# Side-chain changes in a minibinder against NrdI

The target is NrdI, the class Ib ribonucleoside-diphosphate reductase assembly flavoprotein from Corynebacterium.

Target sequence: MIVYWSGSGVTERIAKKYGGVHLNDYVPETRYTLIVPTYGSPRTGGGVPDAILQFLSLHGHCMDGVIGVGNTTFGEDFCFGAKDIATAFDVPLVTMIDMVPTREQAYTLNKIKEQYEEVS

Starting minibinder sequence: SVLEEFEEIYEETAKGASPRQRKDLKRVLKAFKRFYPIYKKRGYSKKRLIRLFKKFLRAVLSQ

Folding the sequences together gives this model.
């Protein structure tokens, strides 16, 4: 399945187009791809929201990959939270979306949705 | 070390936990071991990491 968390609604709008569900509606022991925003910078204490860390502490073992949502105005800090998650769980950082998916990223998201629908 | 403190806190918390809760507590422990090298490099204090770890263990016991 596709699972997301969203603070501002940007990540929610993207994820819902591809059948994504909020992490509160996750079905335990189901394989998933996580879509996460990164807020702030590592220098100001920003990063992965606590809700996502708590979710991953219980369900990270079922994660297939991570998709970041962020803003390229952060330069090298763009999607650093998603990078950290991918590193910590040794899973692919599938792509990083700058606020709105590109055509290629939309294709990737749809392929992931189709892959999970085929396994069910 | 912080990793040793994670282990000690986990073991003490698990003493009063059900088999289902022990499984989830272990998952939290493993997750924090994965995050620790990254957060140490980013300068997160030992105190902050321990507080967060305890918070997540308590959440398991509350559910």
């Amino acid at each position: 399945m596709i699972v997301y968390w969203s603070g501002s609604g940007v990540t929610e709008r993207i994820a819902k187009k591809y059948g994504g569900v909020h992490l509160n509606d996750y079905v335990p022991e189901t394989r998933y791809t996580l879509i996460v925003p990164t807020y702030g910078s590592p220098r100001t204490g920003g990063g992965v929201p606590d809700a996502i860390l708590q979710f991953l502490s219980l369900h990270g073992h079922c994660m297939d990959g991570v998709i970041g949502v962020g803003n390229t105005t952060f330069g090298e800090d763009f999607c650093f939270g998603a990078k950290d998650i991918a590193t910590a769980f040794d899973v692919p950082l599938v792509t990083m979306i700058d606020m709105v998916p590109t055509r290629e990223q939309a294709y990737t998201l749809n392929k992931i949705k189709e892959q999970y629908e085929e396994v069910s | 070390s912080v990793l040793e403190e994670f282990e000690e806190i986990y073991e003490e918390t698990a003493k009063g936990a059900s088999p289902r809760q022990r499984k989830d507590l272990k998952r939290v422990l493993k997750a924090f071991k994965r995050f620790y090298p990254i957060y140490k490099k980013r300068g997160y204090s030992k105190k902050r990491l321990i507080r967060l770890f305890k918070k997540f263990l308590r959440a398991v016991l509350s559910q």

Every structure and every effect on binding described here was predicted by computation rather than measured.

1. Arg34Phe, in the binder's second helix, produced a predicted loss relative to the starting design. The arginine had lain against target Ala88 and Phe89 and hydrogen-bonded to the Ala88 backbone. Phenylalanine cannot supply that side-chain bond, which may explain the loss, but the variant could not be placed reliably on the target. The starting design remained the running best.

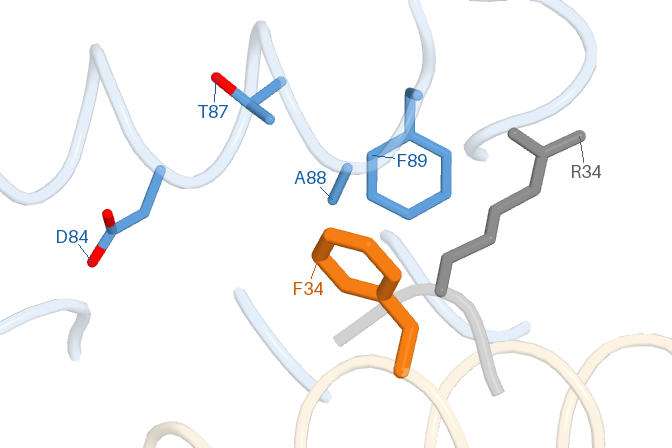
Arg34Phe is shown near target Ala88 and Phe89, with the old side chain in gray, the new one in orange and target residues in blue. Only one of the repeated predictions is pictured each time, with dashes for its possible hydrogen bonds; some don't hold up in repeat predictions, and the text doesn't count them.

2. Phe35His, at the next position, was predicted to be strongly deleterious and was dropped. The binder's phenylalanine had rested on a nonpolar patch formed by target Leu53, Ala88 and Phe89. Histidine is smaller and has ring nitrogens that need polar partners, so it probably suited this patch poorly. Its own contacts were uncertain, since no dependable binding mode emerged.

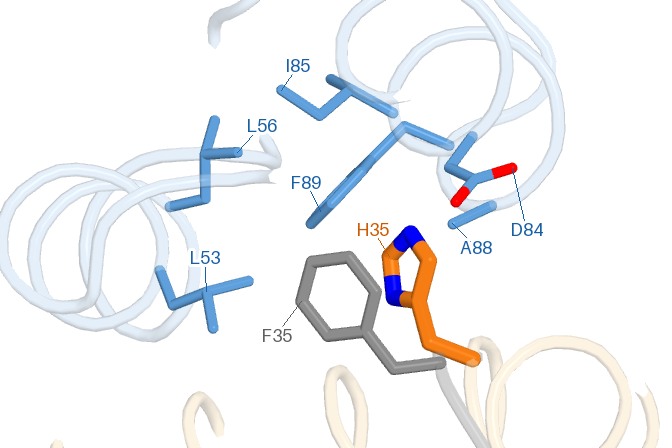
Phe35His, with the variant overlaid on the earlier design's pose, is shown among target Leu53, Leu56, Ala88 and Phe89.

3. Tyr39Phe gave a large predicted gain and became the running best. Both rings, borne on the binder's second helix, touched target Leu53, so the contacts alone did not explain the difference. The change removed only a hydroxyl group, which may have been costly to strip of water beside a nonpolar side chain.

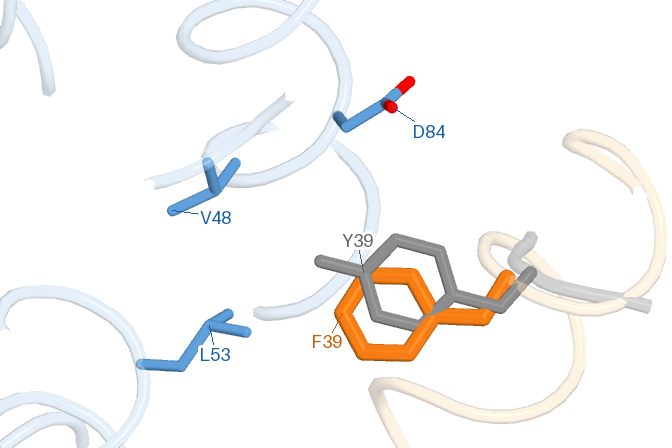
Tyr39Phe is shown with target Val48, Leu53 and Asp84.

4. Val28Ile and Ile38Val, made together in the second helix, were computed to be favorable. Binder Ile28 kept the backbone hydrogen bond and side-chain contact with target Ser57 and also reached Leu58. The shorter Val38 still met target Asp84, Thr87 and Ala88, while binder Phe35 gained contact with Ser57. A closer fit along the helix was plausible, although neither change could be credited alone. Both were carried forward.

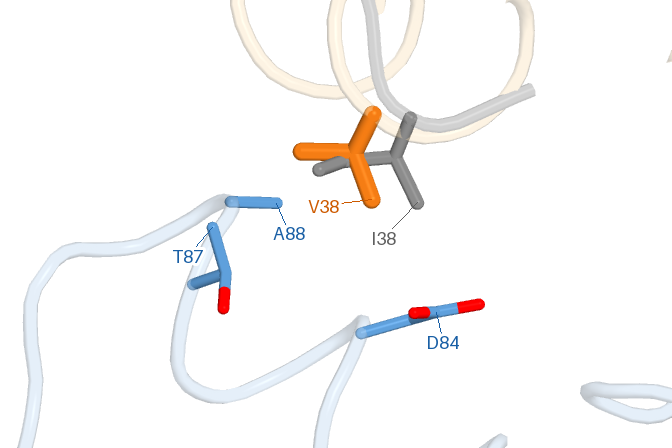
Ile38Val is shown against target Asp84, Thr87 and Ala88.

5. With Ala59Glu, in the binder's third helix, the modelled interaction got stronger. Alanine had only grazed target Gln54, whereas glutamate was long enough to hydrogen-bond to it. Elsewhere, binder Arg42 exchanged contact with target Pro42 for closer contact with Asp84, and binder Lys55 lost its salt bridge to target Asp50. The new bond probably helped outweigh that loss. This variant, now carrying Ile28, Val38, Phe39 and Glu59, became the running best.

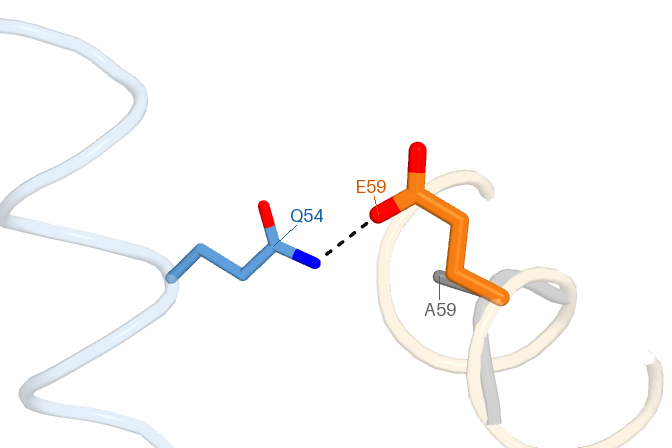
Ala59Glu is shown beside target Gln54.

6. Arg27His combined with Arg34Ala was far inferior to the running best by the score. Binder His27 touched target Leu58 and His61 but lacked the arginine's salt bridge to Glu29. Binder Ala34 lost the bond to the target's Ala88 backbone and the contact with Phe89, retaining only a glancing touch on Ala88. The second helix thus gave up polar anchors at separate sites, whose contributions this variant could not distinguish. Neither change was kept.

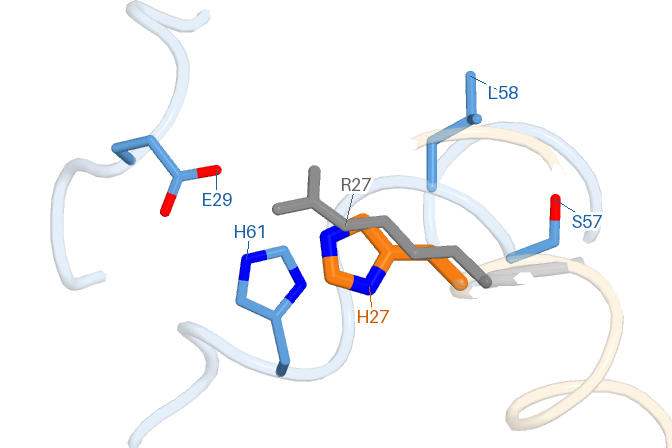
Arg27His is shown with target Glu29, Leu58 and His61.

7. Arg27His alone was predicted to be deleterious, though less so than the pair, and was set aside. The binder's histidine stayed against target His61, but the salt bridge to Glu29 disappeared. Histidine is shorter than arginine and mostly uncharged at neutral pH, so it was probably a poor partner for that loop glutamate.

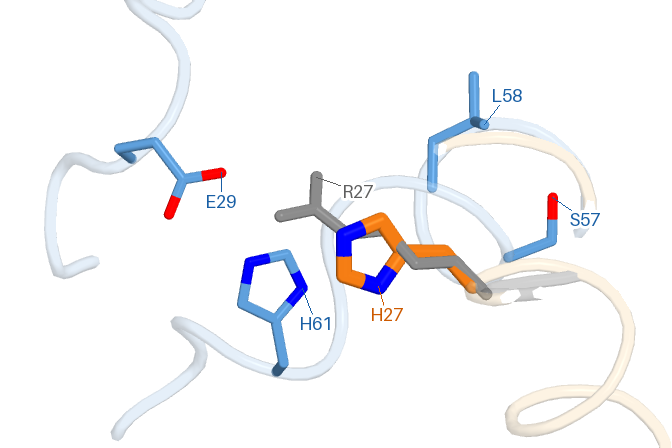
Arg27His is shown near target Glu29, Ser57 and His61.

8. Arg34Ala alone brought a large predicted loss and was rejected. The remaining methyl group scarcely reached target Ala88 and could neither bond to its backbone nor cover Phe89. The neighboring binder residue Phe35 also lost contact with target Leu56. Together with the phenylalanine variant, this suggested that arginine served through both its long stem and its hydrogen-bonding tip.

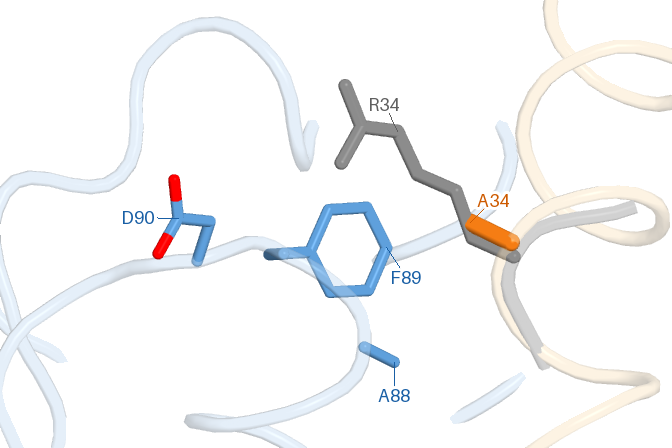
Arg34Ala is shown with target Ala88, Phe89 and Asp90.

9. Phe35Leu made the modelled interaction much weaker and was not adopted. The binder's leucine still met target Leu53 and Phe89 but no longer reached Leu56. New contacts from binder Ala31 to target Phe89 and from binder Arg42 to target Pro42 evidently did not compensate. Since histidine had also fared badly, the site appeared to need both the size and the nonpolar character of phenylalanine.

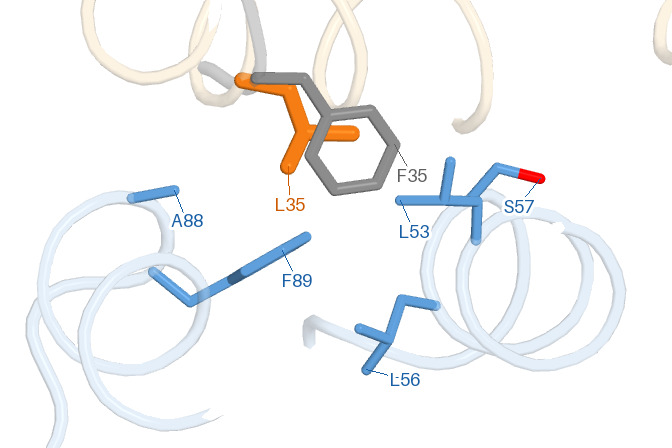
Phe35Leu is shown among target Leu53, Leu56 and Phe89.

10. Phe39Tyr, which restored the original residue, was computed to be highly unfavorable. In the running best, binder Phe39 nestled against target Val48, Leu53 and Asp84, whereas tyrosine merely brushed Val48 and Leu53. Binder Tyr44 gained a hydrogen bond to the target's Gly46 backbone without rescuing the variant. The hydroxyl had now proved costly in different backgrounds, perhaps because it kept the ring from settling into a largely nonpolar site. Phe39 was retained.

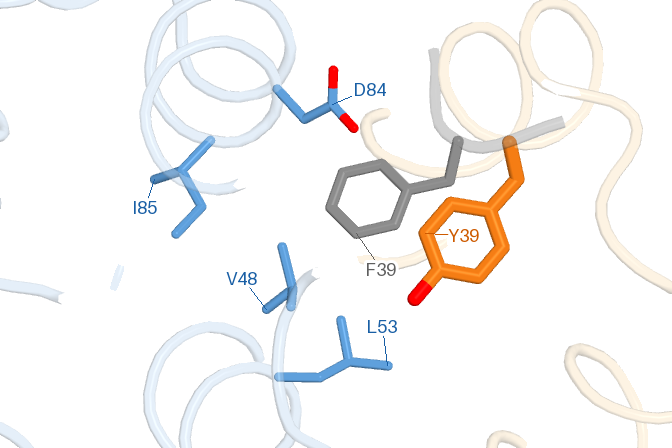
Phe39Tyr is shown with target Val48, Leu53, Asp84 and Ile85.

11. Arg48Lys, in the binder's third helix, caused a large predicted loss. The arginine had lain against a target loop, hydrogen-bonding to the backbone of Gly45 and Gly46 and forming a salt bridge with Asp50. Lysine held no lasting contact with the target despite carrying the same charge. Arginine's broad, flat guanidinium group can engage several acceptors at once, which was probably what this loop required. The running best kept its arginine.

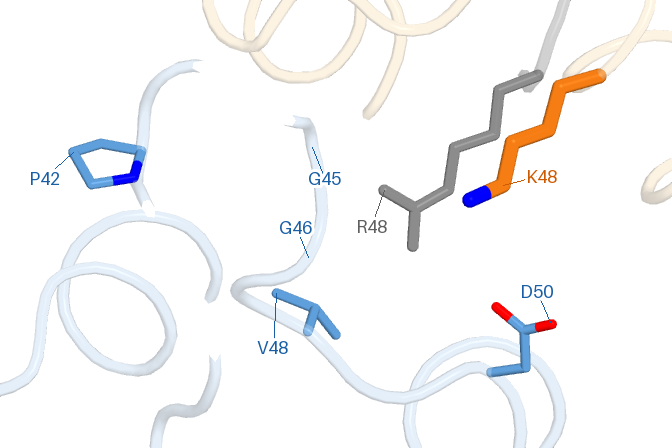
Arg48Lys is shown near target Gly45, Gly46 and Asp50.

12. Arg27His together with Phe35Leu was predicted to be strongly deleterious, and the pair was discarded. Binder His27 touched target Leu58 and His61 without bridging to Glu29, and binder Leu35 fell short of target Leu56. The unchanged binder Arg34 also lost its bond to the target's Ala88 backbone, while binder Arg42 shifted toward target Pro42 at the expense of Asp84. The result agreed with the predicted cost of each change alone.

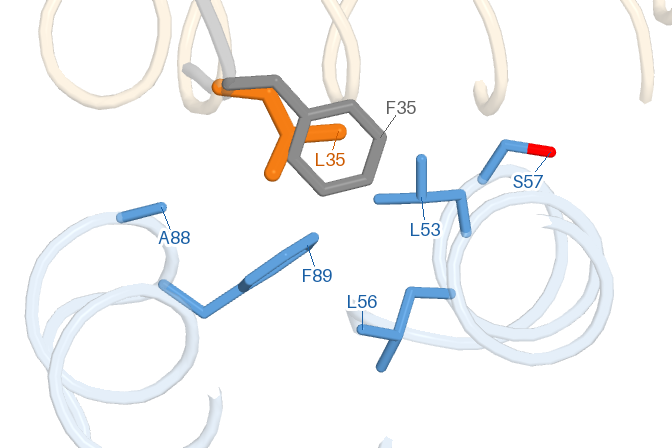
Phe35Leu is shown with target Leu53, Leu56, Ala88 and Phe89.

13. Lys30Asp, in the second helix, was inferior by the score and was not kept. Neither residue made steady contact with the target, and only binder Arg42 changed, gaining contact with target Pro42 and loosening against Asp84. The contacts offered no clear explanation. Aspartate's low helix propensity, or the charge reversal in a binder facing several acidic target residues, may have contributed.

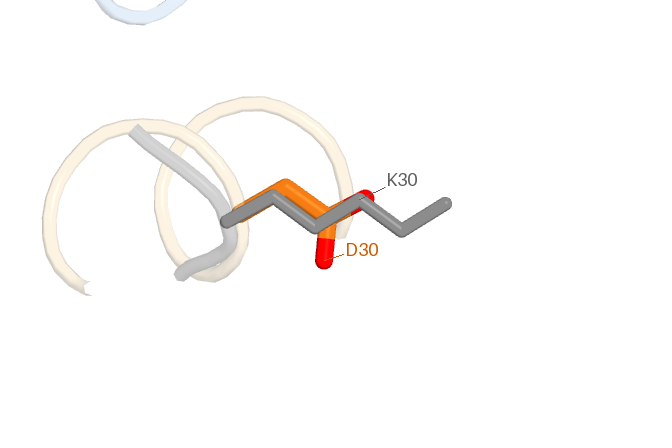
Lys30Asp is shown with no target residue close enough to be drawn.

14. Arg34Ala paired with Phe35Leu was computed to be unfavorable, leaving the running best unchanged. Binder Ala34 again lost the bond to target Ala88 and the contact with Phe89. Binder Leu35 missed target Leu56 but touched Leu53, Ala88 and Phe89, and binder Arg27 gained a hydrogen bond to target His61. These adjustments may have softened the penalty, which was smaller than for either change alone, although they did not establish why.

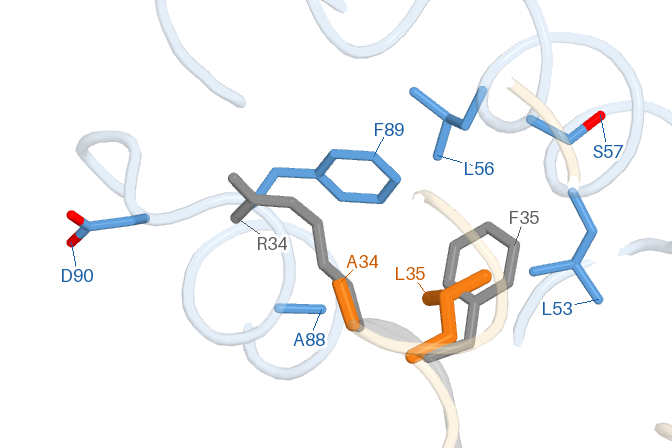
Phe35Leu and Arg34Ala are shown with target Leu53, Leu56, Ala88 and Phe89.

15. With Ala31Leu, the modelled interaction became much weaker. The binder's alanine had sat against target Ser57, and leucine extended to Leu53 and Leu56 as well, while binder Phe35 gained target Ile85 and Ala88. Earlier in the helix, however, binder Asp24 lost target Leu58, and binder Arg27 moved onto Leu58, abandoning Glu29 and His61. The bulkier side chain probably displaced the helix, buying local contacts at the cost of established ones. Alanine was retained.

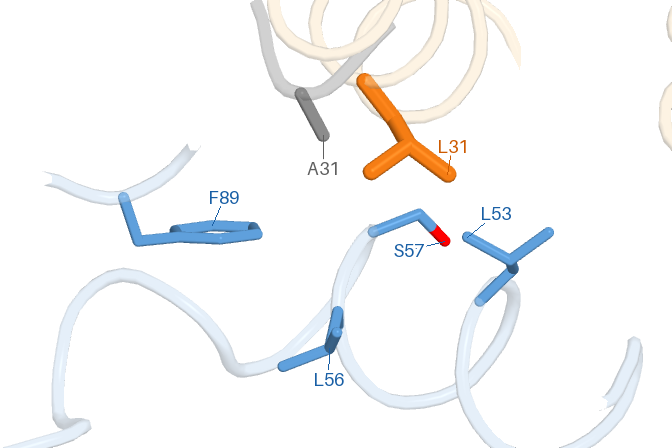
Ala31Leu is shown among target Leu53, Leu56, Ser57 and Phe89.

16. Arg27His with Lys55Glu was far inferior by the score and was dropped. As before, binder His27 kept contact with target His61 and forfeited the Glu29 salt bridge. Position 55 in the binder's third helix had no stable target contact with either side chain. The penalty exceeded that of Arg27His alone, suggesting an added cost from the glutamate, perhaps repulsion from target Asp50, with which Lys55 had paired in earlier designs.

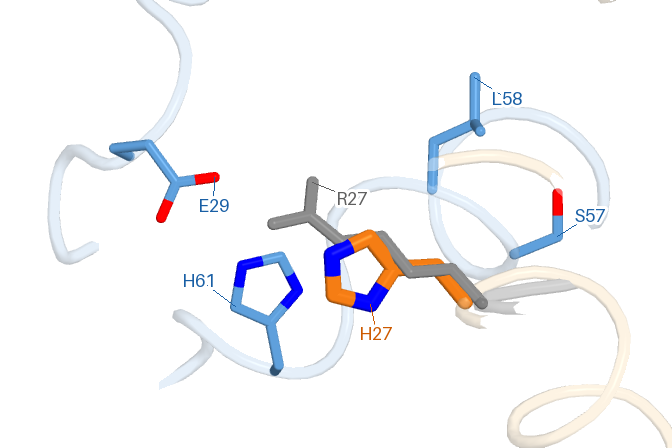
Arg27His is shown beside target Glu29, Leu58 and His61.

17. Glu59Leu resulted in a predicted loss, so the glutamate stayed. The binder's leucine made only marginal contact with target Gln54 and could not hydrogen-bond to it. Binder Arg42 also shifted toward target Pro42. Because both alanine and leucine did less well than glutamate, the advantage here seemed to come from a polar partner for Gln54 rather than from bulk.

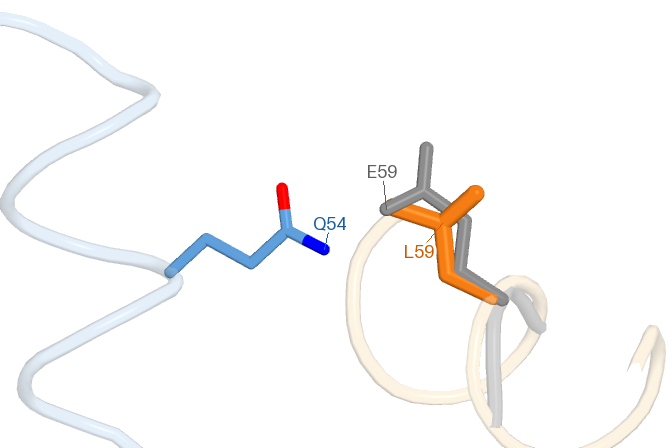
Glu59Leu is shown next to target Gln54.

18. Arg34Ala combined with Lys54Arg was computed to be strongly unfavorable, and neither change was carried forward. Binder Ala34 once more lost its hold on target Ala88 and Phe89, and binder Phe35 lost target Leu56. Neither lysine nor arginine at position 54, in the binder's third helix, engaged the target steadily. Arg34Ala alone had caused a similarly large predicted loss, so no separate effect of Lys54Arg was apparent.

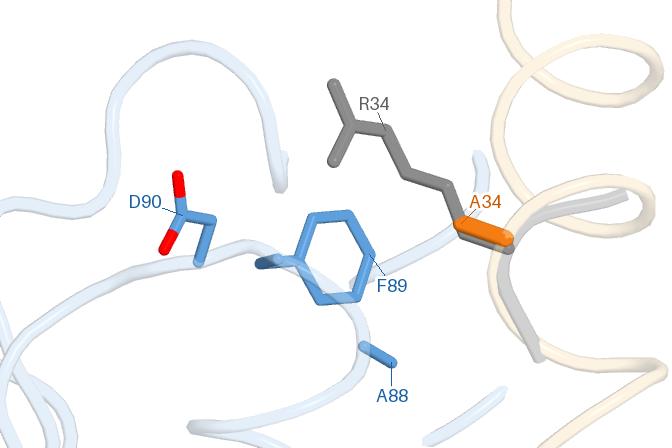
Arg34Ala is shown near target Ala88, Phe89 and Asp90.

19. Arg48Tyr was predicted to be deleterious and was not adopted. The binder's tyrosine hydrogen-bonded to target Asp50 but gave up the salt bridge and the bonds to the Gly45 and Gly46 backbone. Keeping a link to Asp50 may explain why it fared less badly than lysine. Neither replacement reproduced arginine's hold on the loop.

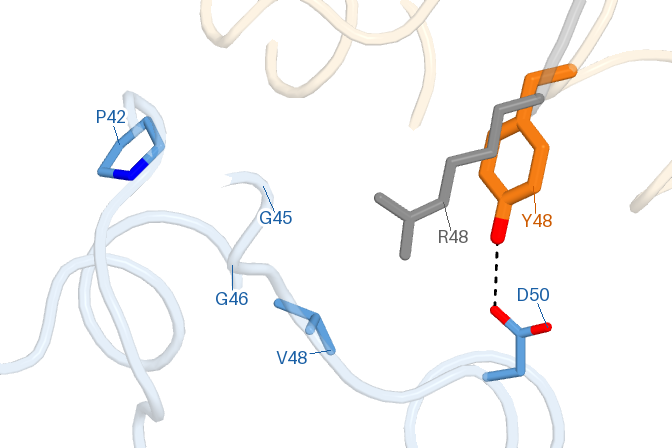
Arg48Tyr is shown with target Gly45, Gly46 and Asp50.

The best design overall was variant 5, carrying Val28Ile, Ile38Val, Tyr39Phe and Ala59Glu. It was far superior to the starting design by the score, and its interface was predicted with confidence.

Final minibinder sequence: SVLEEFEEIYEETAKGASPRQRKDLKRILKAFKRFYPVFKKRGYSKKRLIRLFKKFLREVLSQ

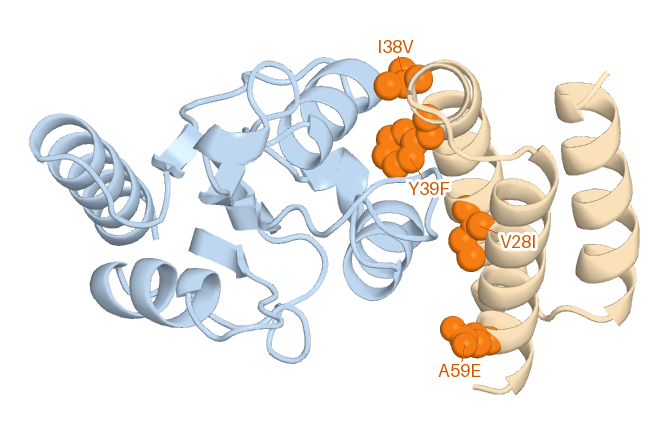
The whole final complex is shown with the target in pale blue, the binder in pale orange and the side chains that differ from the start as orange spheres.

For this target, the predictions favored a nonpolar center on the binder's second helix. Phe35 covered target Leu53, Leu56 and Phe89, and Phe39 lay against Val48, Leu53 and Asp84. Binder position 31 did better with small alanine facing target Ser57, and Ile28 and Val38 were favored as a pair. Binder Phe56, against target Leu53 and Gln54, also contributed contacts but was never varied.

Around this center, the predictions favored long polar side chains with specific partners: binder Arg27 for target Glu29, Arg34 for the Ala88 backbone, Arg48 for Asp50 and the Gly45 and Gly46 backbone, and Glu59 for Gln54. Binder Arg42, bridging to target Asp77 and Asp84, and binder Tyr44, bonded to the target's Val48 backbone, also belonged to this rim, though neither was tested.

The predictions disfavored a hydroxyl on the ring at binder position 39, smaller or more polar residues at 35, added bulk at 31 and nonpolar residues at 59. They also argued against replacing the arginines at 27, 34 and 48, even with lysine at 48, and more tentatively against acidic residues at 30 and 55, despite the lack of steady target contact there.